# Shaping a helical minibinder against a DUF2344 protein

The target is a DUF2344 domain-containing protein from Chloroflexota, possibly a single domain of it: MMRVRINFDKTEEMRFTSHLDMYRTWERTLRRACLPLAYTQGYKPHPRLQIAAALPLGFTSSNDLIDLWLEQDIPISTIQACIEAALPPGIKLNSIHAVPINQPSLQALLMASEYRITFLEAITDLEQRVQTIIQKPSVIIERKGKPRDLRPLILSIEIFLDSGSRHQGIQVLLKTDPANHARPDELILAMGIAPEKAVFHRQKLYFSQEIGASQS

The starting binder has 91 residues: SAAEEIQRLAKRAMILANKVAMPADELDEEDLRKILRELNRIQRRLRRLRRASSSSSQRAEIRKLERQVERYKRNAQRELEEARREAARRR

Here is the predicted structure of the unmutated complex.
């Protein structure tokens, strides 16, 4: 049994593919690649796949991770060629490597996510809005009728000007909390900015321990 | 200018696509039909701008936007079909 970790991007062509649909897309891709997938146990076995972190609908990403299990040891170069031939538009393969079979799940190791948020319109007093959020002792939002405090989950916010579009943006590092996931669209809503006027890109995932090595 | 209009259309199309994707407010069938009509108008305007353009680089930019708008329309159409199925179950 072999555990394989794939680093991939979710690009604009797949922006409207939900987290559940991403699992289905990967399952179909891997079946087209004719790889000997290991399956889960139980009444309705599924290919054993683990996406490191759910991505909200409408987001793109860089450096996403998925783990898959194969019943046979296969050279990485063979796996890469098979997957590349089967990939749909919207998934860009960056790297593949084998990882220890007994390593904890990617979800259990996830500590934080870094987002690049670009605004489609000029934001009046963006610096002041950011400072107000940072200086508050709490940032209460309502999710499904339940209050949640975002402030402990905000590790950093940095303003940038996108060189290509010249639109303003913020680079945000959000802590992962198993009980409360920070959402970047909720953050900008708390800043008084309509989420539909922003473009969201998850740039990088951070883990509590080393999660992989270069291909051997 | 044509360049400014292309930017305005691209921004408006993105905002419409985001409204469909963002779960902030539930969109009903009428909301989705209005969004689709506006996306269709944007697509037609982009086509006219492309046909009128003498710049090959500008035409390529417009073609890229037309492909984006087509993806936005497909997503909104899927959401419209889902809204119709949900309404049928409730009735």
């Amino acid at each position: 049994m072999m555990r394989v970790r794939i680093n991939f991007d979710k690009t604009e062509e797949m922006r409207f593919t939900s987290h559940l649909d991403m699992y289905r897309t990967w399952e179909r891709t891997l079946r087209r690649a004719c790889l000997p997938l290991a399956y889960t146990q139980g009444y309705k076995p599924h290919p054993r796949l683990q996406i490191a972190a759910a991505l909200p609908l409408g987001f793109t990403s860089s450096n996403d991770l998925i783990d898959l299990w194969l019943e046979q040891d296969i050279p990485i170069s063979t796996i890469q060629a098979c997957i590349e031939a089967a990939l749909p538009p919207g998934i860009k393969l960056n790297s593949i490597h084998a990882v220890p079979i007994n390593q904890p799940s990617l979800q259990a190791l996830l500590m934080a996510s870094e987002y690049r948020i670009t605004f489609l319109e000029a934001i009046t007093d963006l610096e002041q809005r950011v400072q107000t959020i940072i200086q508050k002792p709490s940032v209460i939002i309502e999710r499904k009728g339940k209050p949640r405090d975002l402030r402990p989950l905000i590790l950093s916010i940095e303003i940038f000007l996108d060189s290509g579009s010249r639109h303003q943006g913020i680079q945000v590092l959000l802590k992962t909390d198993p009980a409360n996931h920070a959402r970047p669209d909720e953050l900008i809503l708390a800043m008084g900015i309509a989420p539909e006027k922003a473009v969201f890109h998850r740039q990088k995932l951070y883990f509590s321990q080393e999660i992989g090595a270069s291909q051997s | 200018s044509a360049a400014e209009e292309i930017q305005r259309l691209a921004k408006r199309a993105m905002i419409l696509a985001n409204k469909v994707a963002m779960p902030a407010d539930e969109l009903d069938e009428e909301d989705l039909r209005k969004i689709l009509r506006e996306l269709n108008r944007i697509q037609r305007r982009l086509r006219r701008l492309r046909r009128a353009s003498s710049s090959s680089s500008q035409r390529a930019e417009i073609r890229k936007l037309e492909r984006q708008v087509e993806r936005y329309k497909r997503n909104a159409q899927r959401e419209l079909e889902e809204a119709r199925r949900e309404a049928a179950r409730r009735r």

The binder meets the target with helices 1 and 3. The site consists mostly of target loops, carrying E12, E13, R15 and F16, the pair L120 and E121, and E196, which leads into a strand holding A198 and F200. All the structures and outcomes here are computed, and none has been measured. Each step mutates the binder and is compared with the incumbent, the best design so far.

## Helix 1 and the target's loops

Q: A17L enlarges a helix 1 alanine that rests against the target's F16. Is binding tighter, looser or the same?

A: Much looser, by prediction. No reliable binding arrangement emerges. Alanine probably lets the helix lie close to the F16 ring, leaving too little room for leucine.

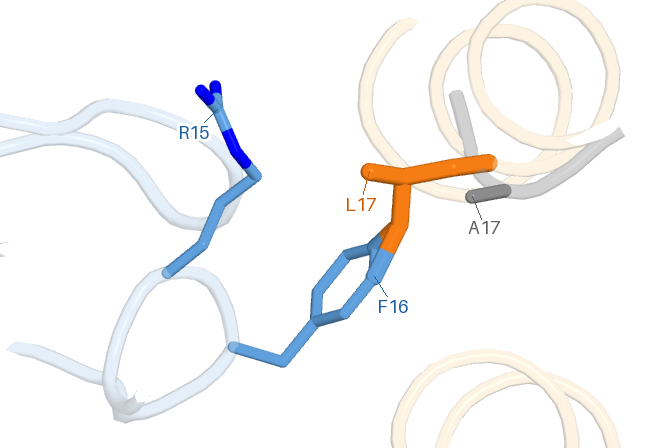
Mutation A17L near target R15 and F16, with the old side chain gray, the new one orange and target residues blue. These views use one predicted model apiece and draw its polar contacts as dashes; the description keeps to bonds found in a majority of the models.

Q: I15V shortens a helix 1 isoleucine that touches the target's L120 and E196. Would it disrupt binding?

A: Yes, predicted binding weakens. V15 keeps E196 but loses L120, although the binder's A21 now meets target L57. Isoleucine's extra carbon likely supplies the reach for hydrophobic contact with L120.

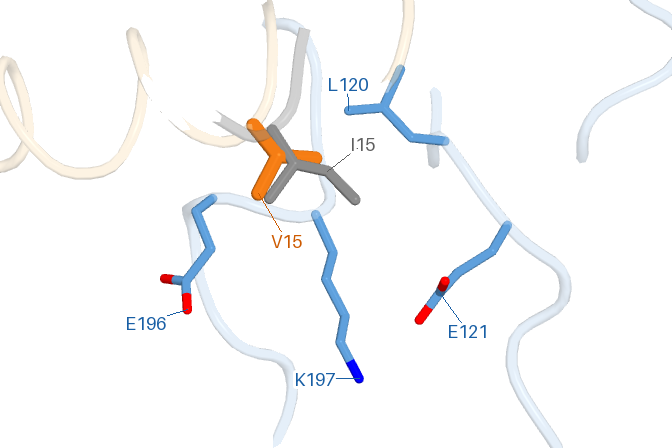
Mutation I15V with target L120, E121, E196 and K197.

## Helix 3 beside F16

Q: N75F replaces a helix 3 asparagine lying against the target's F16. Is the effect on affinity enhancing, neutral or detrimental?

A: Strongly enhancing in the model, and this design becomes the incumbent. F75 contacts both F16 and L57 on the target. Elsewhere, the binder's A21 reaches L57 and its R78 hydrogen-bonds to the F16 backbone. A nonpolar ring plausibly covers this greasy patch better than a small amide.

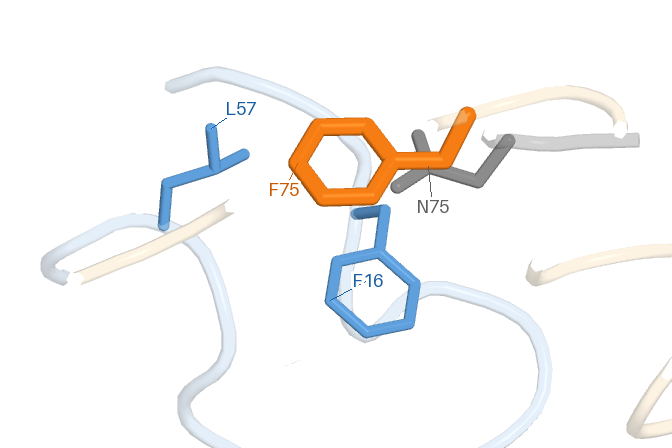
Mutation N75F with target F16 and L57.

Q: Y72E replaces a helix 3 tyrosine that lies on target F16 and hydrogen-bonds to target E12 and R15. Tighter, looser or unchanged?

A: Far looser, the prediction says, with no dependable placement of the binder. Glutamate removes the ring from F16 and brings negative charge near E12, and either could be responsible.

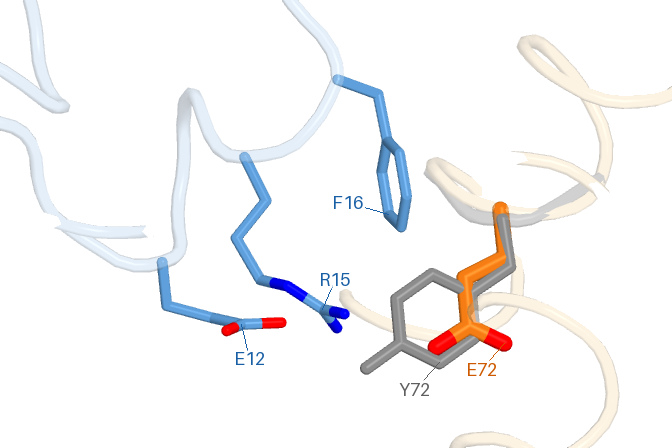
Mutation Y72E, laid onto the incumbent's pose, with target E12, R15 and F16.

## Along helix 1

Q: P23Y changes a helix 1 proline that has no lasting contact with the target. Does binding suffer?

A: No, predicted binding is about the same, and the incumbent stays. Y23 lies against target E196 and hydrogen-bonds to it, while the binder's M22 gains target P195. The binder's I15 loses E196, however, so the gains and the loss may cancel.

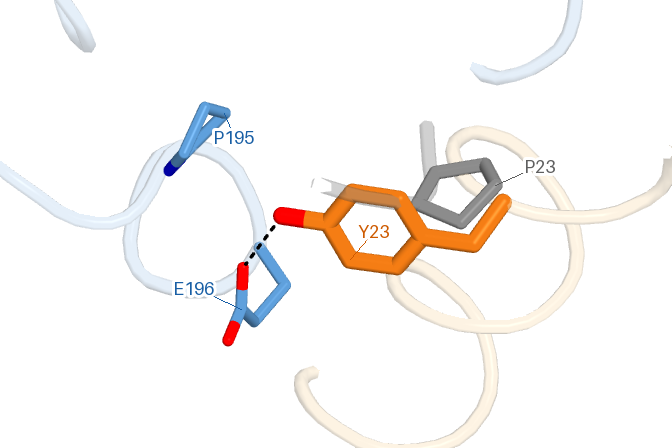
Mutation P23Y with target P195 and E196.

Q: N18E alters a helix 1 asparagine that rests on target E196 and hydrogen-bonds to R15 and to the backbone of E196 and A198. How would you classify its effect on affinity?

A: Severely detrimental, as computed, and the complex becomes uncertain. Asparagine's amide can both donate and accept hydrogen bonds. Glutamate is longer, cannot donate, and carries the same charge as E196, so it probably fits this spot badly.

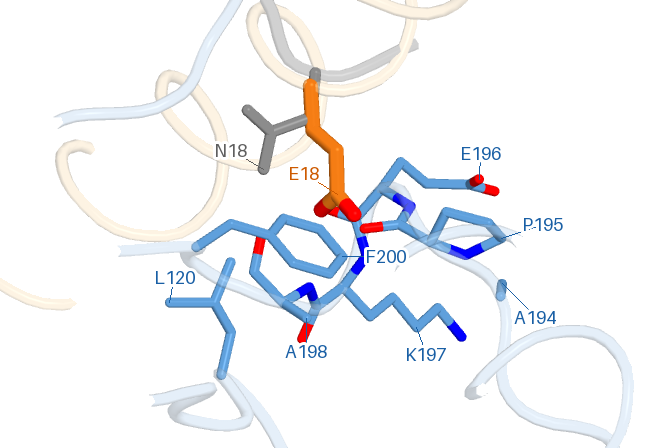
Mutation N18E, laid onto the incumbent's pose, with target residues including P195, E196, K197 and A198.

Q: A13S adds a hydroxyl to a helix 1 alanine with no steady target contact. What is your verdict on binding?

A: About the same in the prediction, so the mutation is not kept. S13 also stays clear of the target, which likely explains the indifference.

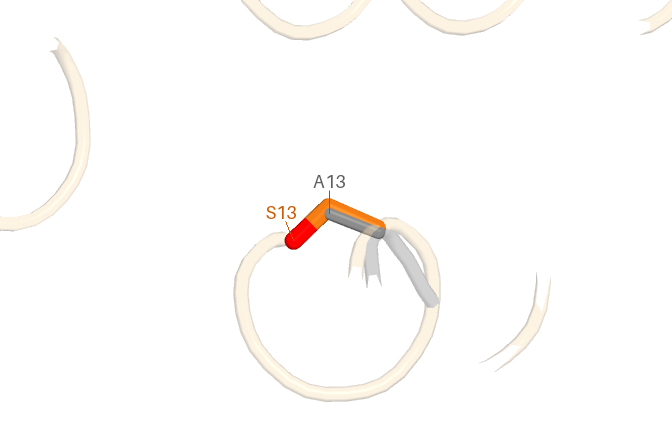
Mutation A13S, with no target residue close enough to draw.

## The F16 patch and the flanking contacts

Q: F75Q puts an amide in place of the helix 3 ring that touches target F16 and L57. Would that disturb binding?

A: Yes, the expected loss is large. Q75 still touches F16 but lets go of L57, and the binder's R78 loses its bond to the F16 backbone. As with the original asparagine, a polar amide seems a poor cover for this patch.

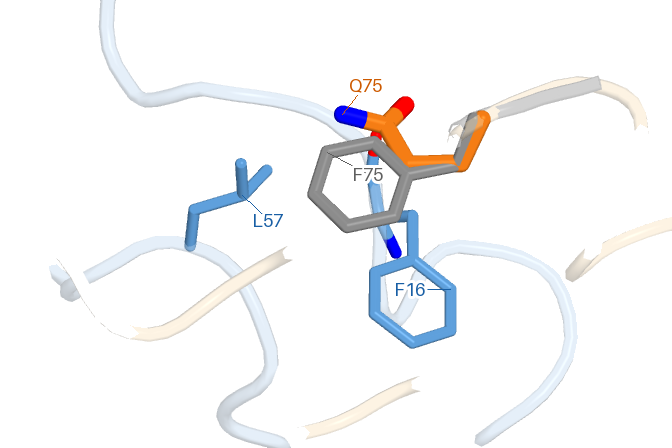
Mutation F75Q with target F16 and L57.

Q: K11F/R78F replaces a helix 1 lysine lying against target L120 and E121, and the helix 3 arginine bonded to the F16 backbone. Enhancing, neutral or detrimental?

A: Highly detrimental by prediction, with no trustworthy complex. Phenylalanine can neither offer positive charge near E121 nor make arginine's hydrogen bond. The mutations come together, so their shares of the damage are unknown.

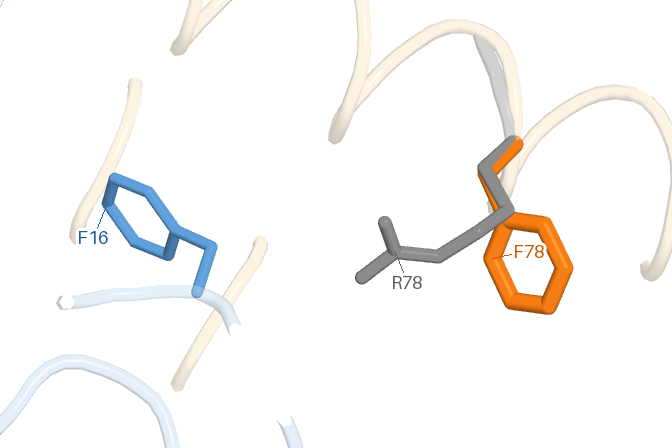
Mutation R78F, laid onto the incumbent's pose, with target F16.

Q: F75H puts a different ring in place of the phenylalanine against target F16 and L57. Does binding tighten, loosen or hold?

A: It loosens in the model, though less than with glutamine. H75 keeps both partners, so the contacts alone do not explain the drop. Its smaller, more polar ring is presumably a weaker match for nonpolar neighbors.

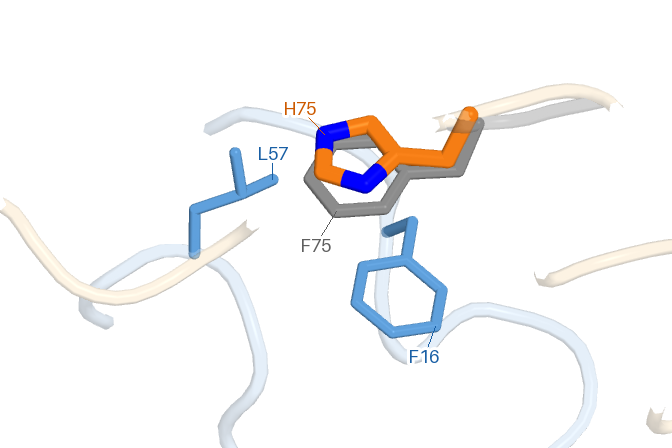
Mutation F75H with target F16 and L57.

## Position 18 and its neighbors

Q: N18R/Q68H changes the asparagine bonded to target R15 and the E196 and A198 backbone, plus a helix 3 glutamine that hydrogen-bonds to target E12. Is binding disrupted?

A: Yes, predicted binding falls sharply, and the binder sits differently. R18 forms a salt bridge with target E12 and touches E13 and F16, while H68 has no stable contact. The salt bridge apparently cannot repay the lost hydrogen bonds, though neither mutation can be blamed alone.

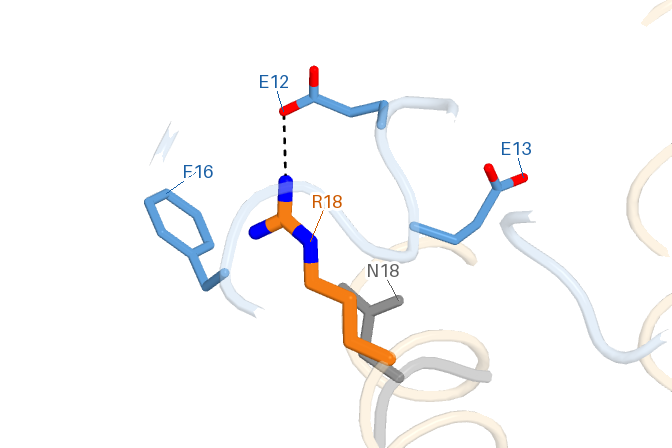
Mutation N18R, with the old binder laid onto the new pose, and target E12, E13 and F16.

Q: A17E/N18F replaces both the alanine against target F16 and the asparagine bonded to the E196 and A198 backbone. Which class does its effect on affinity fall into?

A: Detrimental, and heavily so in the computation, which finds no convincing fit. Glutamate may crowd F16, and phenylalanine cannot reproduce the amide's hydrogen bonds. Either might be enough.

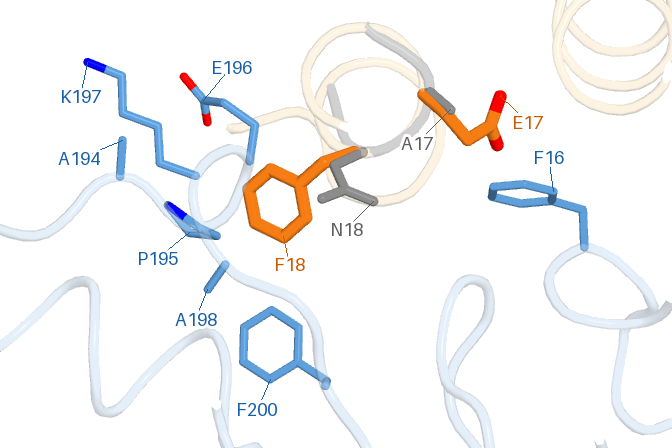
Mutations A17E/N18F, laid onto the incumbent's pose, with target residues including F16, E196 and A198.

Q: K11L/N18L puts leucine in place of the lysine beside target L120 and E121, and of that same hydrogen-bonding asparagine. Tighter, looser or the same?

A: Much looser is the prediction, without a settled pose. Leucine is close to asparagine in size but has no polar groups, and at position 11 it removes a charge near E121. Both losses are plausible causes, and this step cannot separate them.

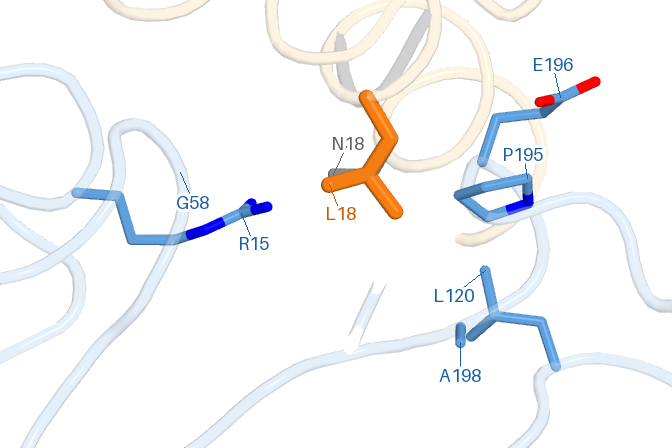
Mutation N18L, laid onto the incumbent's pose, with target residues including R15, E196 and A198.

## Around F16, L57 and F59

Q: A17Q/F75A enlarges the alanine on target F16 and trims away the ring that touches F16 and L57. Would binding be disrupted?

A: Yes, badly, according to the model, which cannot place the binder with confidence. Earlier steps suggest that both added bulk at 17 and loss of the ring at 75 could contribute.

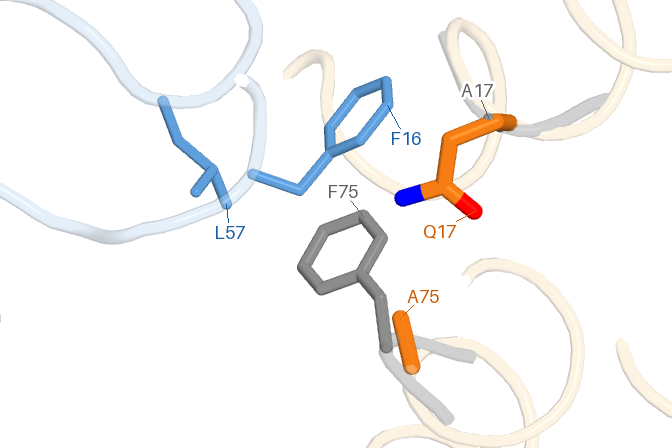
Mutations A17Q/F75A, laid onto the incumbent's pose, with target F16 and L57.

Q: Y72W replaces the tyrosine that lies on target F16 and hydrogen-bonds to E12 and R15. Is this enhancing, neutral or detrimental?

A: Roughly neutral for predicted affinity, and tyrosine stays. W72 keeps the F16 contact without those hydrogen bonds. Set beside Y72E, this suggests that an aromatic ring matters more here than the hydroxyl.

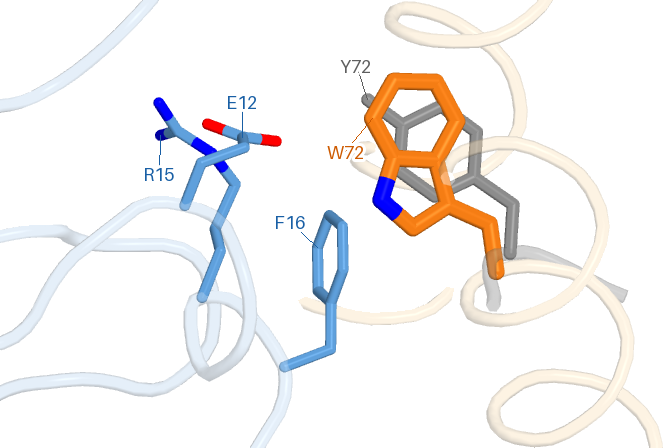
Mutation Y72W with target E12, R15 and F16.

Q: A21Q lengthens a helix 1 alanine tucked against target F16 and L57. What is the verdict on binding?

A: Far looser, as modelled. Q21 keeps F16, loses L57, touches target G58 and hydrogen-bonds to its backbone, while the binder's M22 gains P195. The new contacts do not account for the drop, but a long polar side chain may be costly in a snug nonpolar spot.

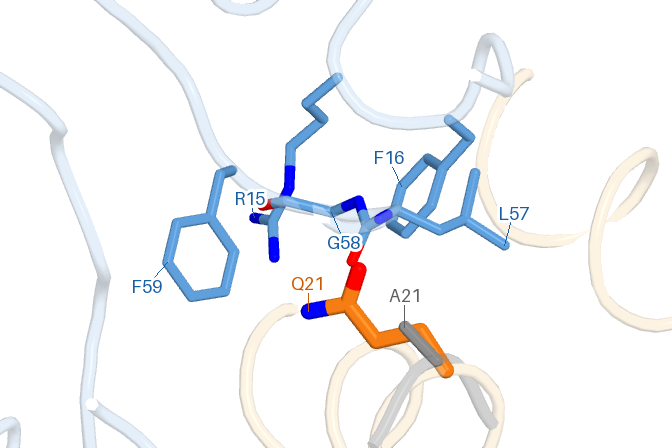
Mutation A21Q with target R15, F16, L57, G58 and F59.

Q: M22F/P23Y changes a helix 1 methionine touching target F59 and F200, and the adjacent proline, which makes no steady contact. Would the pair disrupt binding?

A: No, it improves predicted binding and gives a new incumbent. F22 keeps F59 and F200 and also reaches target D185, P195 and E196. Y23 again lies on E196 and hydrogen-bonds to it. Since P23Y alone changes little, the gain likely comes from the broad ring at 22 filling this site, though M22F is never tested without Y23.

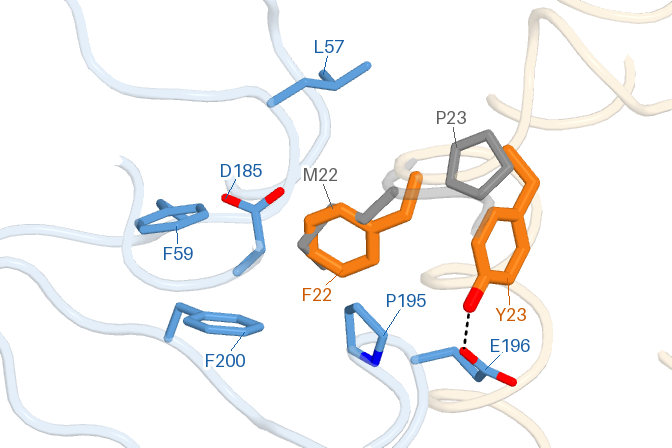
Mutations M22F/P23Y with target L57, F59, D185, P195, E196 and F200.

## What this target wants

The best design carries M22F/P23Y/N75F and is predicted to bind far better than the start, with a confidently modelled interface: SAAEEIQRLAKRAMILANKVAFYADELDEEDLRKILRELNRIQRRLRRLRRASSSSSQRAEIRKLERQVERYKRFAQRELEEARREAARRR

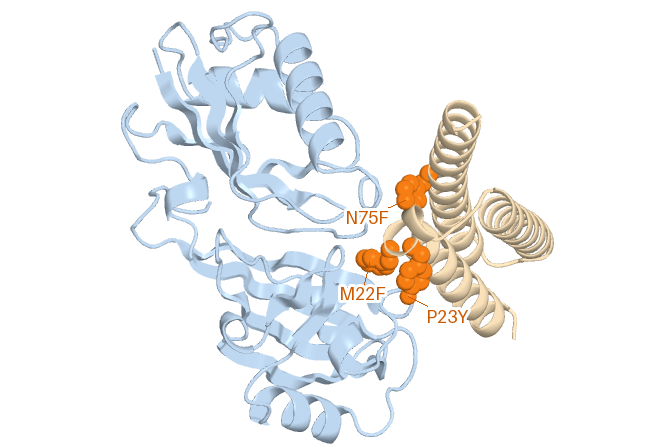
The whole final complex, with the target pale blue, the binder pale orange and side chains that differ from the start as orange spheres.

The predictions favor a close nonpolar fit around the target's F16 and L57. On the binder, that means alanine at 17 and 21, an aromatic ring at 72, and phenylalanine at 75, where histidine does worse and amides much worse.

Toward the target's E196, they favor asparagine at 18 for its backbone hydrogen bonds, isoleucine at 15 to reach L120, and phenylalanine at 22 against F59 and F200, accompanied by tyrosine at 23. The binder's K11, Q68 and R78 are reasonable to keep, although they are changed only in pairs with other mutations.

They argue against bulk at 17 or 21, glutamate at 18 or 72, and giving up nonpolar contact merely to gain a hydrogen bond.